# Designing a minibinder for a VOC domain-containing protein

The site on this VOC domain-containing protein from Psathyrellaceae poses a problem of mixed chemistry. Histidines and exposed backbone groups, which can take hydrogen bonds, lie among valines, prolines and aromatic rings, which favor nonpolar cover. A binder has to accommodate both on one face.

All structures and binding effects described here come from computer prediction, not from experiment.

Target sequence: MPLDHIALHTKDIVKLAAFYEAALKPLGYEEHHSVVEGAVRGYGAPGHPADLWISAFPGKVPAGFEELPVGAWGGPIHIAFKAETKEQVHAFHEAAIANGGQCNGPPGPRTQTFVTEYAAFVHDPDGRNIEVNYVTPK

Starting binder sequence: MEEIKPGQVVNLANEIDLSEELKKKIESLEVKLSFNELLGVFELDLRVKVKGRTQSVDVPVLDLEQAKRVAKELIESHIKQVEKYNQ

A model of the two together, with the target as the first chain:
């Protein structure tokens, strides 16, 4: 079975949700769920189950996480979303930067052996490396 | 509150306060609560099917009472989302 969903946890649900809502909107993502006064949010494409979930830790942050540096809280993870056009890659990067992301690679070609890849990379507010790519056969 | 031992999974599906109307719309429901010793939080695992559409999600929660509230709101939200999309 392919990947069913990803669930992200954060200290700042307002900030992280604003990032993903704006950054993934060019790819057709919508808010499917917002429950517990916005503390748990689910996103997905129209007509599909939510496959990206964001939730605030309930109450107190778990022991040990309070000592993590700002921007390292998301851990060393890389997530890539597919785009259908180069324009979507640009729109992702622009929206992400405007909404709390930090550039980690501007939209542009990435040389590959068997494909042409056009991609952009942004760190989300918790430091996760988020990519959107558009891939065509050579 | 009932103590949950490491590795123990508690089934809450029959303990969620849902109206009779909403219960009729649910084709299958799994609501499980377990304790994550590494993170020191409870984890709610929810899977709900409505009109052939299944939503799965895992959410950290503080305790049993919060687990039931979060589960209720997620089930209701999924029902609304399915009905909205199918109109």
């Amino acid at each position: 079975m392919p990947l069913d969903h990803i669930a992200l946890h954060t200290k700042d649900i307002v900030k992280l949700a604003a990032f993903y809502e704006a950054a993934l909107k060019p790819l057709g993502y919508e808010e499917h769920h917002s429950v517990v006064e916005g503390a748990v949010r689910g996103y997905g494409a129209p007509g599909h189950p939510a496959d990206l979930w964001i939730s605030a830790f309930p109450g107190k942050v778990p022991a040990g996480f309070e000592e993590l540096p700002v921007g390292a809280w998301g851990g060393p993870i890389h997530i890539a979303f597919k785009a259908e056009t180069k324009e979507q890659v640009h729109a992702f990067h622009e929206a992400a930067i405007a909404n709390g992301g930090q550039c980690n690679g501007p939209p542009g070609p990435r040389t590959q052996t068997f494909v042409t890849e056009y991609a952009a990379f942004v760190h989300d507010p918790d430091g996760r490396n988020i990519e959107v790519n558009y891939v065509t056969p050579k | 509150m009932e103590e949950i031992k490491p590795g123990q999974v508690v089934n809450l599906a029959n303990e969620i306060d849902l109206s009779e109307e909403l219960k009729k719309k649910i084709e299958s429901l799994e609501v499980k609560l377990s304790f994550n010793e590494l993170l020191g939080v409870f984890e709610l695992d929810l899977r709900v099917k409505v009109k052939g559409r299944t939503q799965s999600v895992d959410v950290p929660v503080l305790d049993l009472e919060q687990a039931k509230r979060v589960a209720k709101e997620l089930i209701e939200s999924h029902i609304k989302q399915v009905e909205k999309y199918n109109q």

The 87-residue binder meets the target mainly through its third strand and second helix. Each design is compared with the reference, the best design up to that point, beginning with the starting binder. Changes always refer to binder residues.

## The third strand and second helix

Pro60→Asn + Gln81→Met + Tyr85→Leu is expected to make little difference. On the strand, Asn60 gains a backbone hydrogen bond to the target's His9 but loses contact with its Phe57. On the helix, Met81 still lies against the target's His32 and His33 but gives up the hydrogen bond to His32, and Leu85 no longer reaches the target's Pro46. Gains and losses may cancel, and the reference stays.

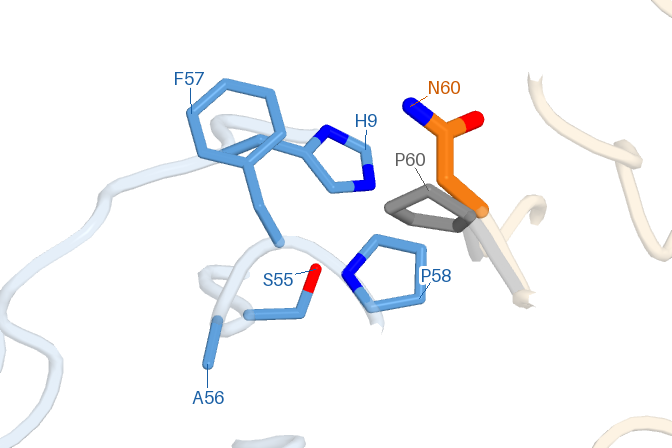
Pro60→Asn near the target's His9, Phe57 and Pro58, with the old side chain gray, the new one orange and target residues blue. In every panel, a dashed line is a polar contact in that particular model; the discussion ignores those that don't recur across predictions.

Gln55→Phe + Ser77→Leu + Gln81→Tyr is expected to hurt badly, and is set aside. No reliable bound arrangement emerges, so the new contacts are unknown. The original side chains all made hydrogen bonds: Gln55 and Ser77 to the target's His33, and Gln81 to its His32. Bulkier, greasier residues plausibly crowd this polar patch.

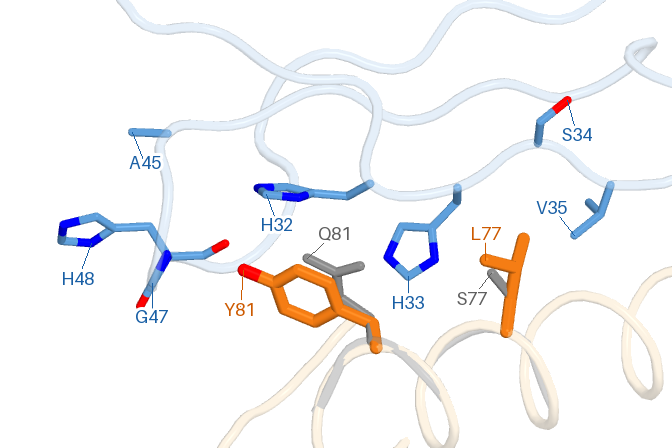
Gln81→Tyr and Ser77→Leu, laid onto the earlier design's pose, near the target's His32, His33 and Val35.

Pro60→Trp + Leu62→Pro + Gln81→Asn is expected to help. Unlike proline, Trp60 has a backbone NH to donate, and its backbone now bonds to the target's His9. Its large ring retains contact with the target's His9, Phe57 and Pro58 and extends to that chain's Pro62. The binder's new Pro62 rests on the target's Pro58 as leucine did, while Asn81 touches the target's His32 without the former hydrogen bond. Position 60 offers a plausible explanation, though it is not tested alone. All three changes enter the reference.

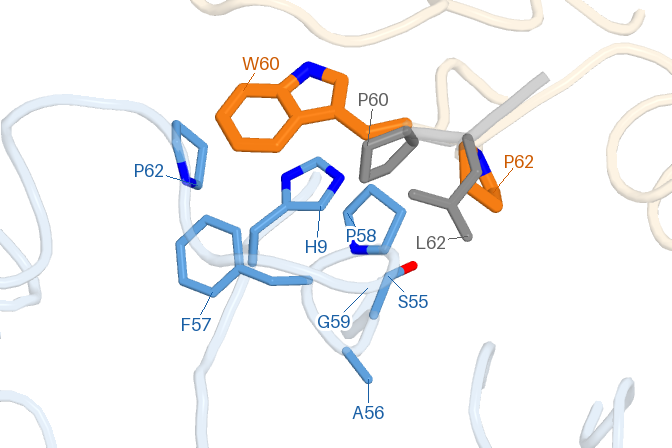
Pro60→Trp and Leu62→Pro beside the target's His9, Phe57, Pro58 and Pro62.

With Gln66→Tyr + Tyr85→Trp, the design is expected to help binding further. Tyr66 settles on the target's Val36, which glutamine only grazed. Trp85 gives up tyrosine's hydrogen bond to the target's Glu30 and contact with its Pro46, but spreads across its His32, Gly47, His48 and Pro49. The binder's Ser77 and Asn81 also gain hydrogen bonds to the backbone of the target's His32. Broader aromatic cover may seat the helix better, and both changes are carried forward.

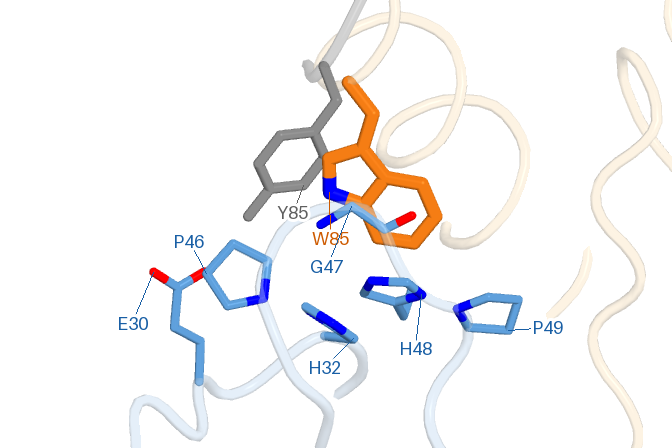
Tyr85→Trp among the target's Glu30, His32, Gly47, His48 and Pro49.

## The target's Gly47 loop and valine patch

Arg53→Leu + Thr54→Met is expected to leave binding about level. Leu53 exchanges arginine's hydrogen bond to the backbone of the target's Gly47 for contact with its Pro49, which the binder's Trp85 stops touching. Met54 stays as peripheral as threonine was. That hydrogen bond appears dispensable here, but the reference is unchanged.

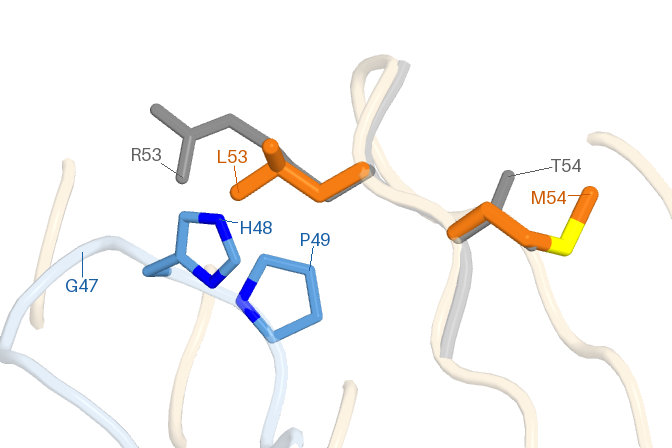
Arg53→Leu and Thr54→Met by the target's Gly47, His48 and Pro49.

Arg53→Ile + Val70→His + Asn81→Asp is expected to hurt. Ile53 makes the same exchange that leucine did, which casts suspicion on the other changes. His70 touches the target's Val35 and Val40 as well as Val36, but puts a polar ring among hydrocarbon side chains. Asp81 loses the bond to the backbone of the target's His32, perhaps because a carboxylate cannot donate a hydrogen as an amide can. None is kept.

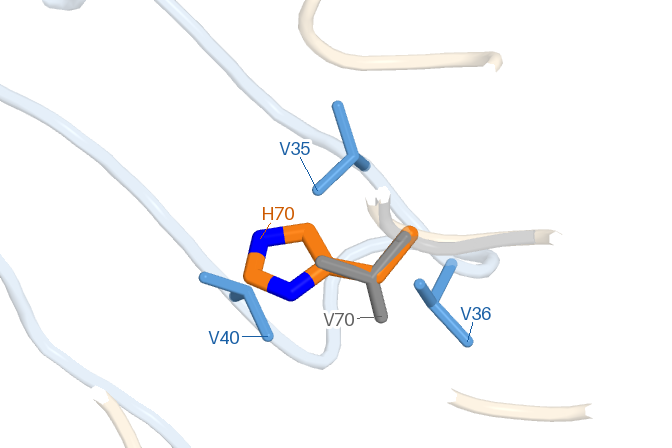
Val70→His against the target's Val35, Val36 and Val40.

A large setback comes from Arg53→Lys + Tyr66→Met + Leu74→Asn, which is expected to hurt severely. Lys53 preserves the bond to the target's Gly47, and Met66 still covers its Val36 while reaching its Phe57. Asn74 gains a hydrogen bond to the target's His33, but sets an amide against its Val35 and Trp53, replacing a leucine that lay on that tryptophan. Burying this polar group may be costly, although contacts also shift around the binder's Trp60 and Pro62. The reference stands.

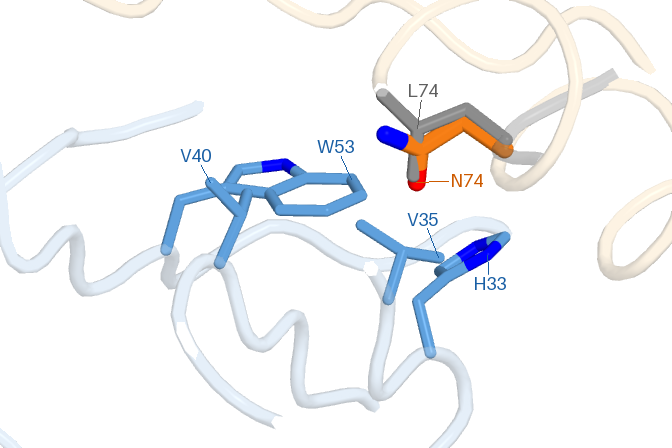
Leu74→Asn amid the target's His33, Val35, Val40 and Trp53.

## Around the target's His9 and Phe57

Leu39→Tyr + Trp60→Gln is expected to hurt and is not adopted. Leu39, in a binder loop, only brushed the target, whereas Tyr39 reaches the target's Phe57, Pro62 and Trp73 and forms a backbone bond with its Lys60. Gln60 keeps the backbone bond to the target's His9 and touches its Pro58 instead of its Pro62. These contacts do not readily explain the decline.

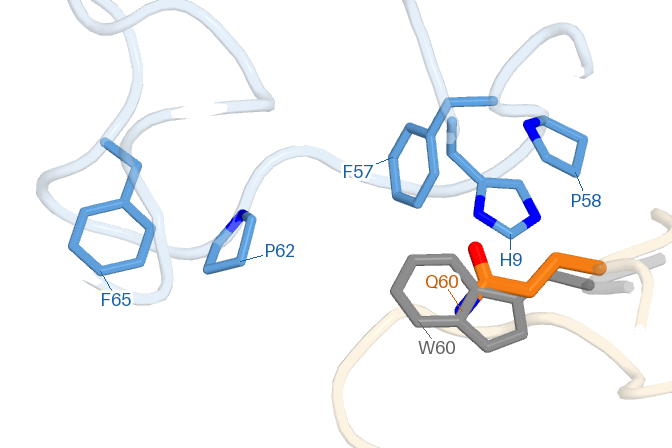
Trp60→Gln near the target's His9, Phe57, Pro58 and Pro62.

No clear change is expected from Trp60→Ser + Val70→Met, so the reference stays. Small as it is, Ser60 maintains the backbone bond to the target's His9 and touches its Phe57 and Pro58. Met70 extends from the target's Val36 to Val40. Either the large ring at position 60 is unnecessary, or added nonpolar contact compensates for its loss.

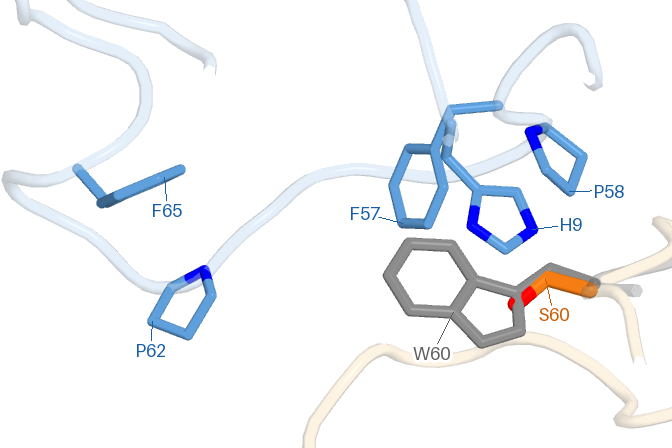
Trp60→Ser beside the target's His9, Phe57, Pro58 and Pro62.

Val57→Met + Trp60→Thr + Leu74→Tyr is expected to hurt greatly. Met57 lies on the target's Trp53 as valine did. Thr60 adds a hydrogen bond to the target's His9 but leaves its Phe57 and Pro62. Tyr74 has leucine's partners, the target's His33 and Trp53, yet the binder's Gln55 loses its hold on that histidine. The larger ring at 74 may disturb this cluster. The changes are dropped.

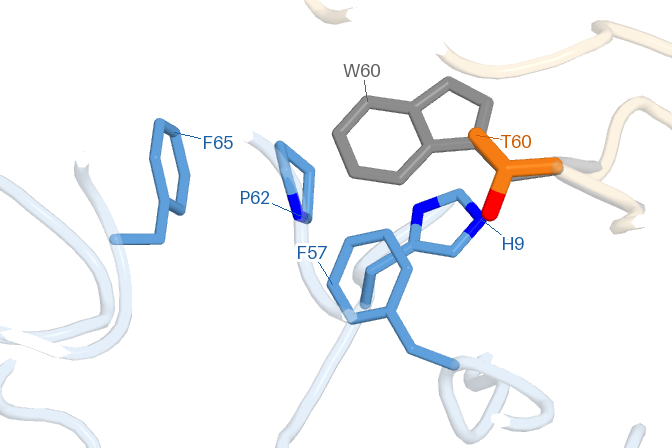
Trp60→Thr near the target's His9, Phe57 and Pro62.

Val57→Met + Trp60→Tyr is expected to be roughly neutral. Met57 again contacts the target's Trp53, while Tyr60 covers its His9, Phe57 and Pro58 without the backbone bond. The reference does not move, but the comparison suggests that Met57 alone did not cause the preceding loss.

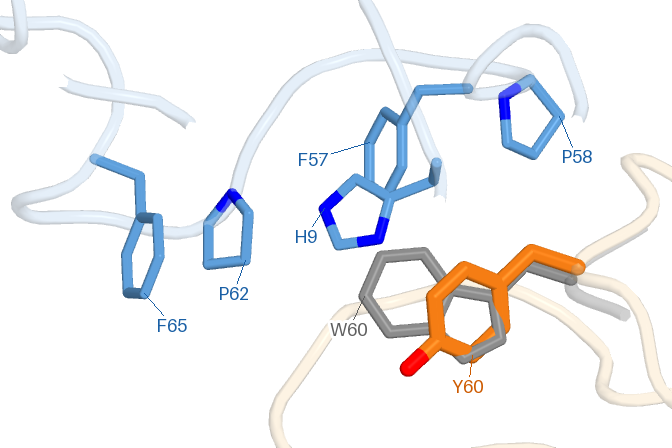
Trp60→Tyr by the target's His9, Phe57, Pro58 and Pro62.

## Along the third strand

For Val41→Ile + Ser56→Gly + Asp58→Asn, binding is expected to hold steady. Ile41, on the second strand, touches the target's Pro62 just as valine did, and Gly56 makes as little contact as serine. Asn58 loses aspartate's hydrogen bond to the target's His5, while the binder's Arg47 gains a salt bridge to the target's Asp4, a possible compensation. Nothing is carried forward.

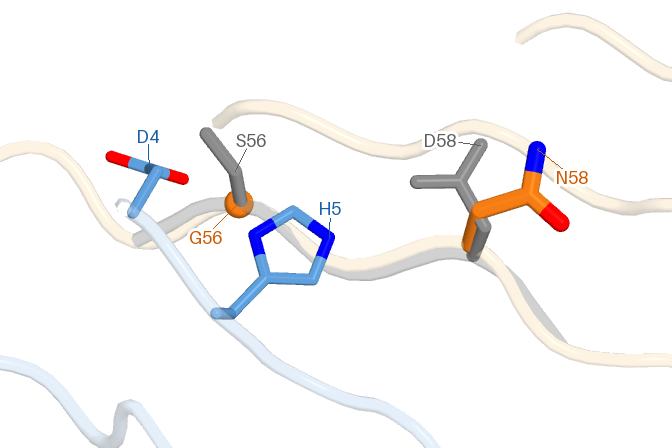
Ser56→Gly and Asp58→Asn opposite the target's Asp4 and His5.

Gln55→Thr + Ser56→Glu is expected neither to help nor to hurt. The shorter Thr55 gives up glutamine's hydrogen bonds to the target's His33 and Ala50 backbone. Glu56 forms backbone bonds with the target's His5 and Trp53, though its charge approaches the similarly negative Asp4 there. Closer strand pairing may offset the losses. The reference remains.

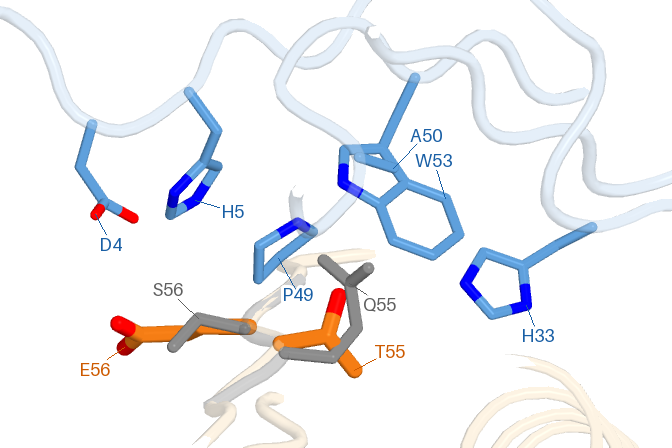
Gln55→Thr and Ser56→Glu near the target's Asp4, His5, His33, Ala50 and Trp53.

Little net effect is expected of Leu39→Val + Asp58→Phe + Trp60→Ile. Phe58 trades the hydrogen bond to the target's His5 for nonpolar contact with its Ala7 and His9. Ile60 retains the backbone bond to the target's His9 and contact with its Phe57, while Val39 covers the target's Pro62 in tryptophan's place. This stretch seems to accept several solutions, and the reference is retained.

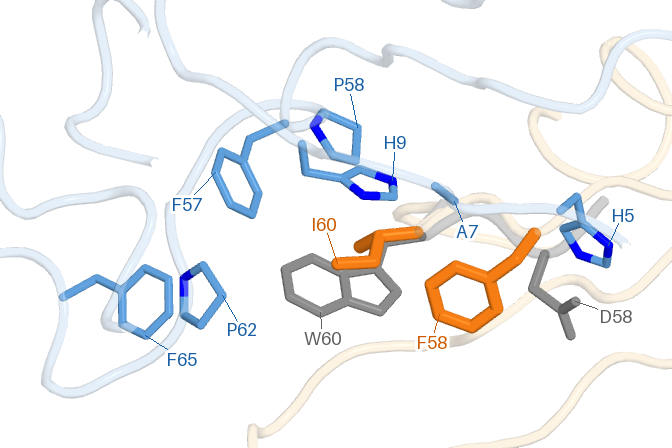
Trp60→Ile and Asp58→Phe along the target's His5, Ala7, His9 and Phe57.

Arg53→Gln + Gln55→Lys is expected to hurt sharply and is discarded. Gln53 loses the bond to the target's Gly47. Lys55 keeps only the contact with the target's Trp53, abandoning the hydrogen bonds to its His33 and Ala50. Since losing those bonds was tolerated in other designs, a positive charge in this partly nonpolar spot, or the combined loss, may be responsible.

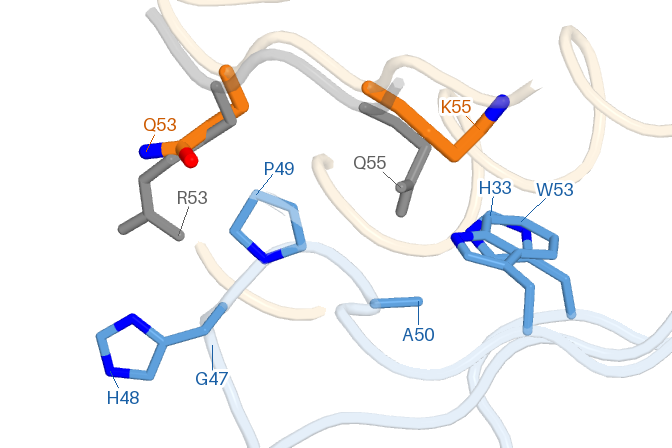
Gln55→Lys and Arg53→Gln near the target's His33, Gly47, Ala50 and Trp53.

Leu39→Ser + Gln55→Glu + Glu73→Asp is expected to hurt. Ser39 remains marginal, like leucine. Glu55 preserves the hydrogen bonds to the target's His33 and Ala50 but loses contact with its Trp53. The shorter Asp73 still bonds to the backbone of the target's Val36 but no longer lies against that residue. Reduced packing and a charge at 55 are both plausible costs, and the reference stays.

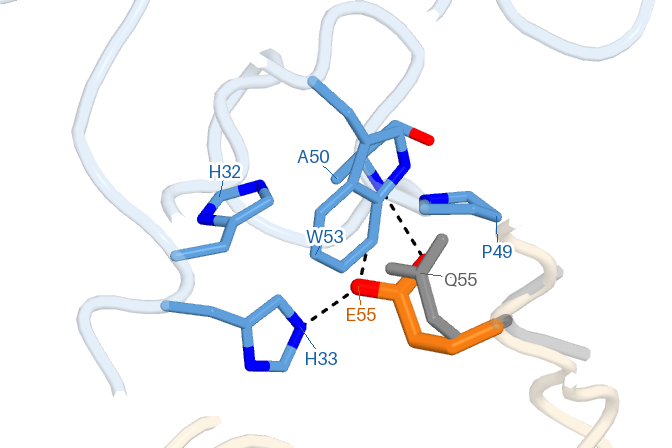
Gln55→Glu beside the target's His33, Pro49, Ala50 and Trp53.

## The binder's periphery and the target's Trp53

Lys24→Arg + Phe42→Tyr + Val57→Met is expected to help. Neither position 24, on the first helix, nor position 42, on the second strand, touches the target consistently before or after. Met57 rests on the target's Trp53, as valine did, and brought no gain in its earlier combinations. The contacts leave this improvement unexplained, though an effect on the binder's own fold is possible. All three changes join the reference.

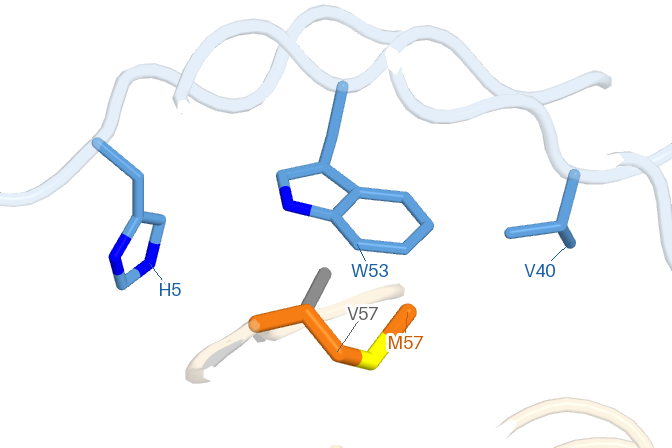
Val57→Met near the target's His5, Val40 and Trp53.

Glu2→Pro + Leu39→Tyr + Gly40→Glu is expected to make no real difference. Positions 2 and 40 have no lasting target contact in either form. Tyr39 lies on the target's Pro62 and Phe65, which leucine only skimmed, but extra cover at this rim apparently adds little. The reference is unchanged.

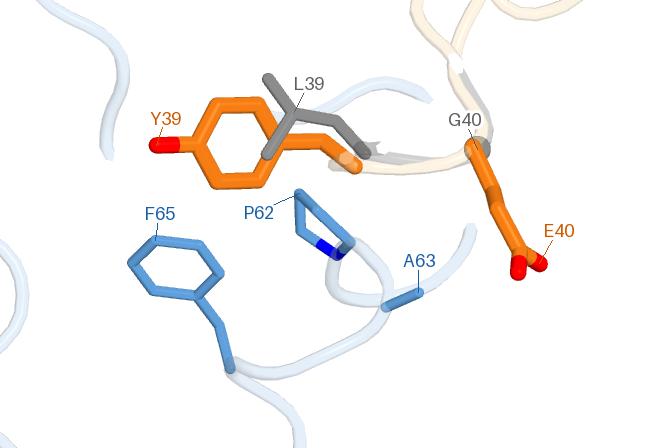
Leu39→Tyr and Gly40→Glu by the target's Pro62, Ala63 and Phe65.

Ser56→Tyr + Trp60→Asn + Leu74→Asn is expected to hurt heavily. Tyr56 keeps the backbone bond to the target's Trp53 and adds contact with its Asp4. Asn60 stays bonded to the target's His9 but leaves its Phe57 and Pro62. Asn74 again bonds to the target's His33, this time losing contact with its Trp53. That hydrogen bond seems a poor substitute for leucine's nonpolar fit, and the changes are not kept.

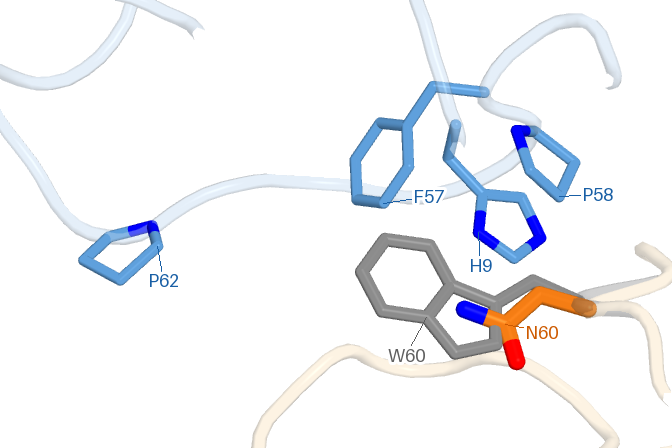
Trp60→Asn near the target's His9, Phe57, Pro58 and Pro62.

## The whole interface

The best design carries Lys24→Arg + Phe42→Tyr + Val57→Met + Pro60→Trp + Leu62→Pro + Gln66→Tyr + Gln81→Asn + Tyr85→Trp. It is predicted to bind far better than the starting binder, with a confidently modelled interface.

Final binder sequence: MEEIKPGQVVNLANEIDLSEELKRKIESLEVKLSFNELLGVYELDLRVKVKGRTQSMDVWVPDLEYAKRVAKELIESHIKNVEKWNQ

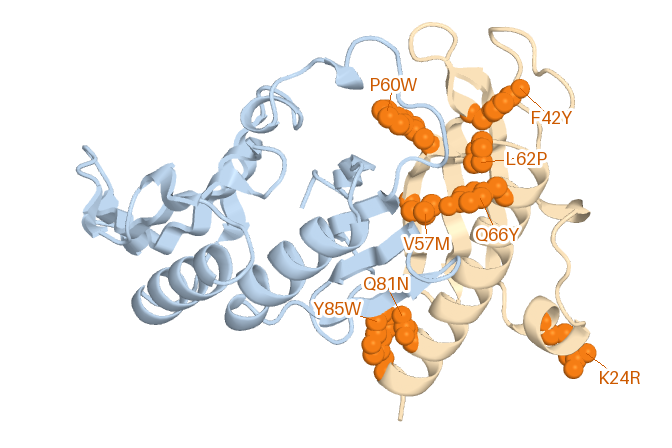
The final complex, with the target pale blue, the binder pale orange and side chains that differ from the start as orange spheres.

At the center, the predictions favor nonpolar cover for the target's Trp53, from Leu74 and from methionine or valine at binder position 57. Every design replacing Leu74 is expected to hurt greatly, though each includes other changes. Alongside, they favor neutral hydrogen-bonding side chains, with the binder's Gln55, Ser77 and Asn81 engaging the target's His32, His33 and Ala50.

Farther out, the predictions favor Tyr66 and a nonpolar residue at 70 over the target's Val36, Glu73 reaching that valine's backbone, and Trp85 across the target's His32 and Gly47 loop. Binder position 60 accepts varied side chains, with tryptophan in the best design combining a backbone bond to the target's His9 and cover for its Phe57. Binder positions 39, 56 and 58 also appear to allow some variety.

The predictions argue against asparagine or tyrosine at binder position 74, a charge at 55, bulky replacements across 55, 77 and 81 together, and histidine at 70 combined with aspartate at 81. They favor matching each side chain to the polarity of its patch over simply adding contacts.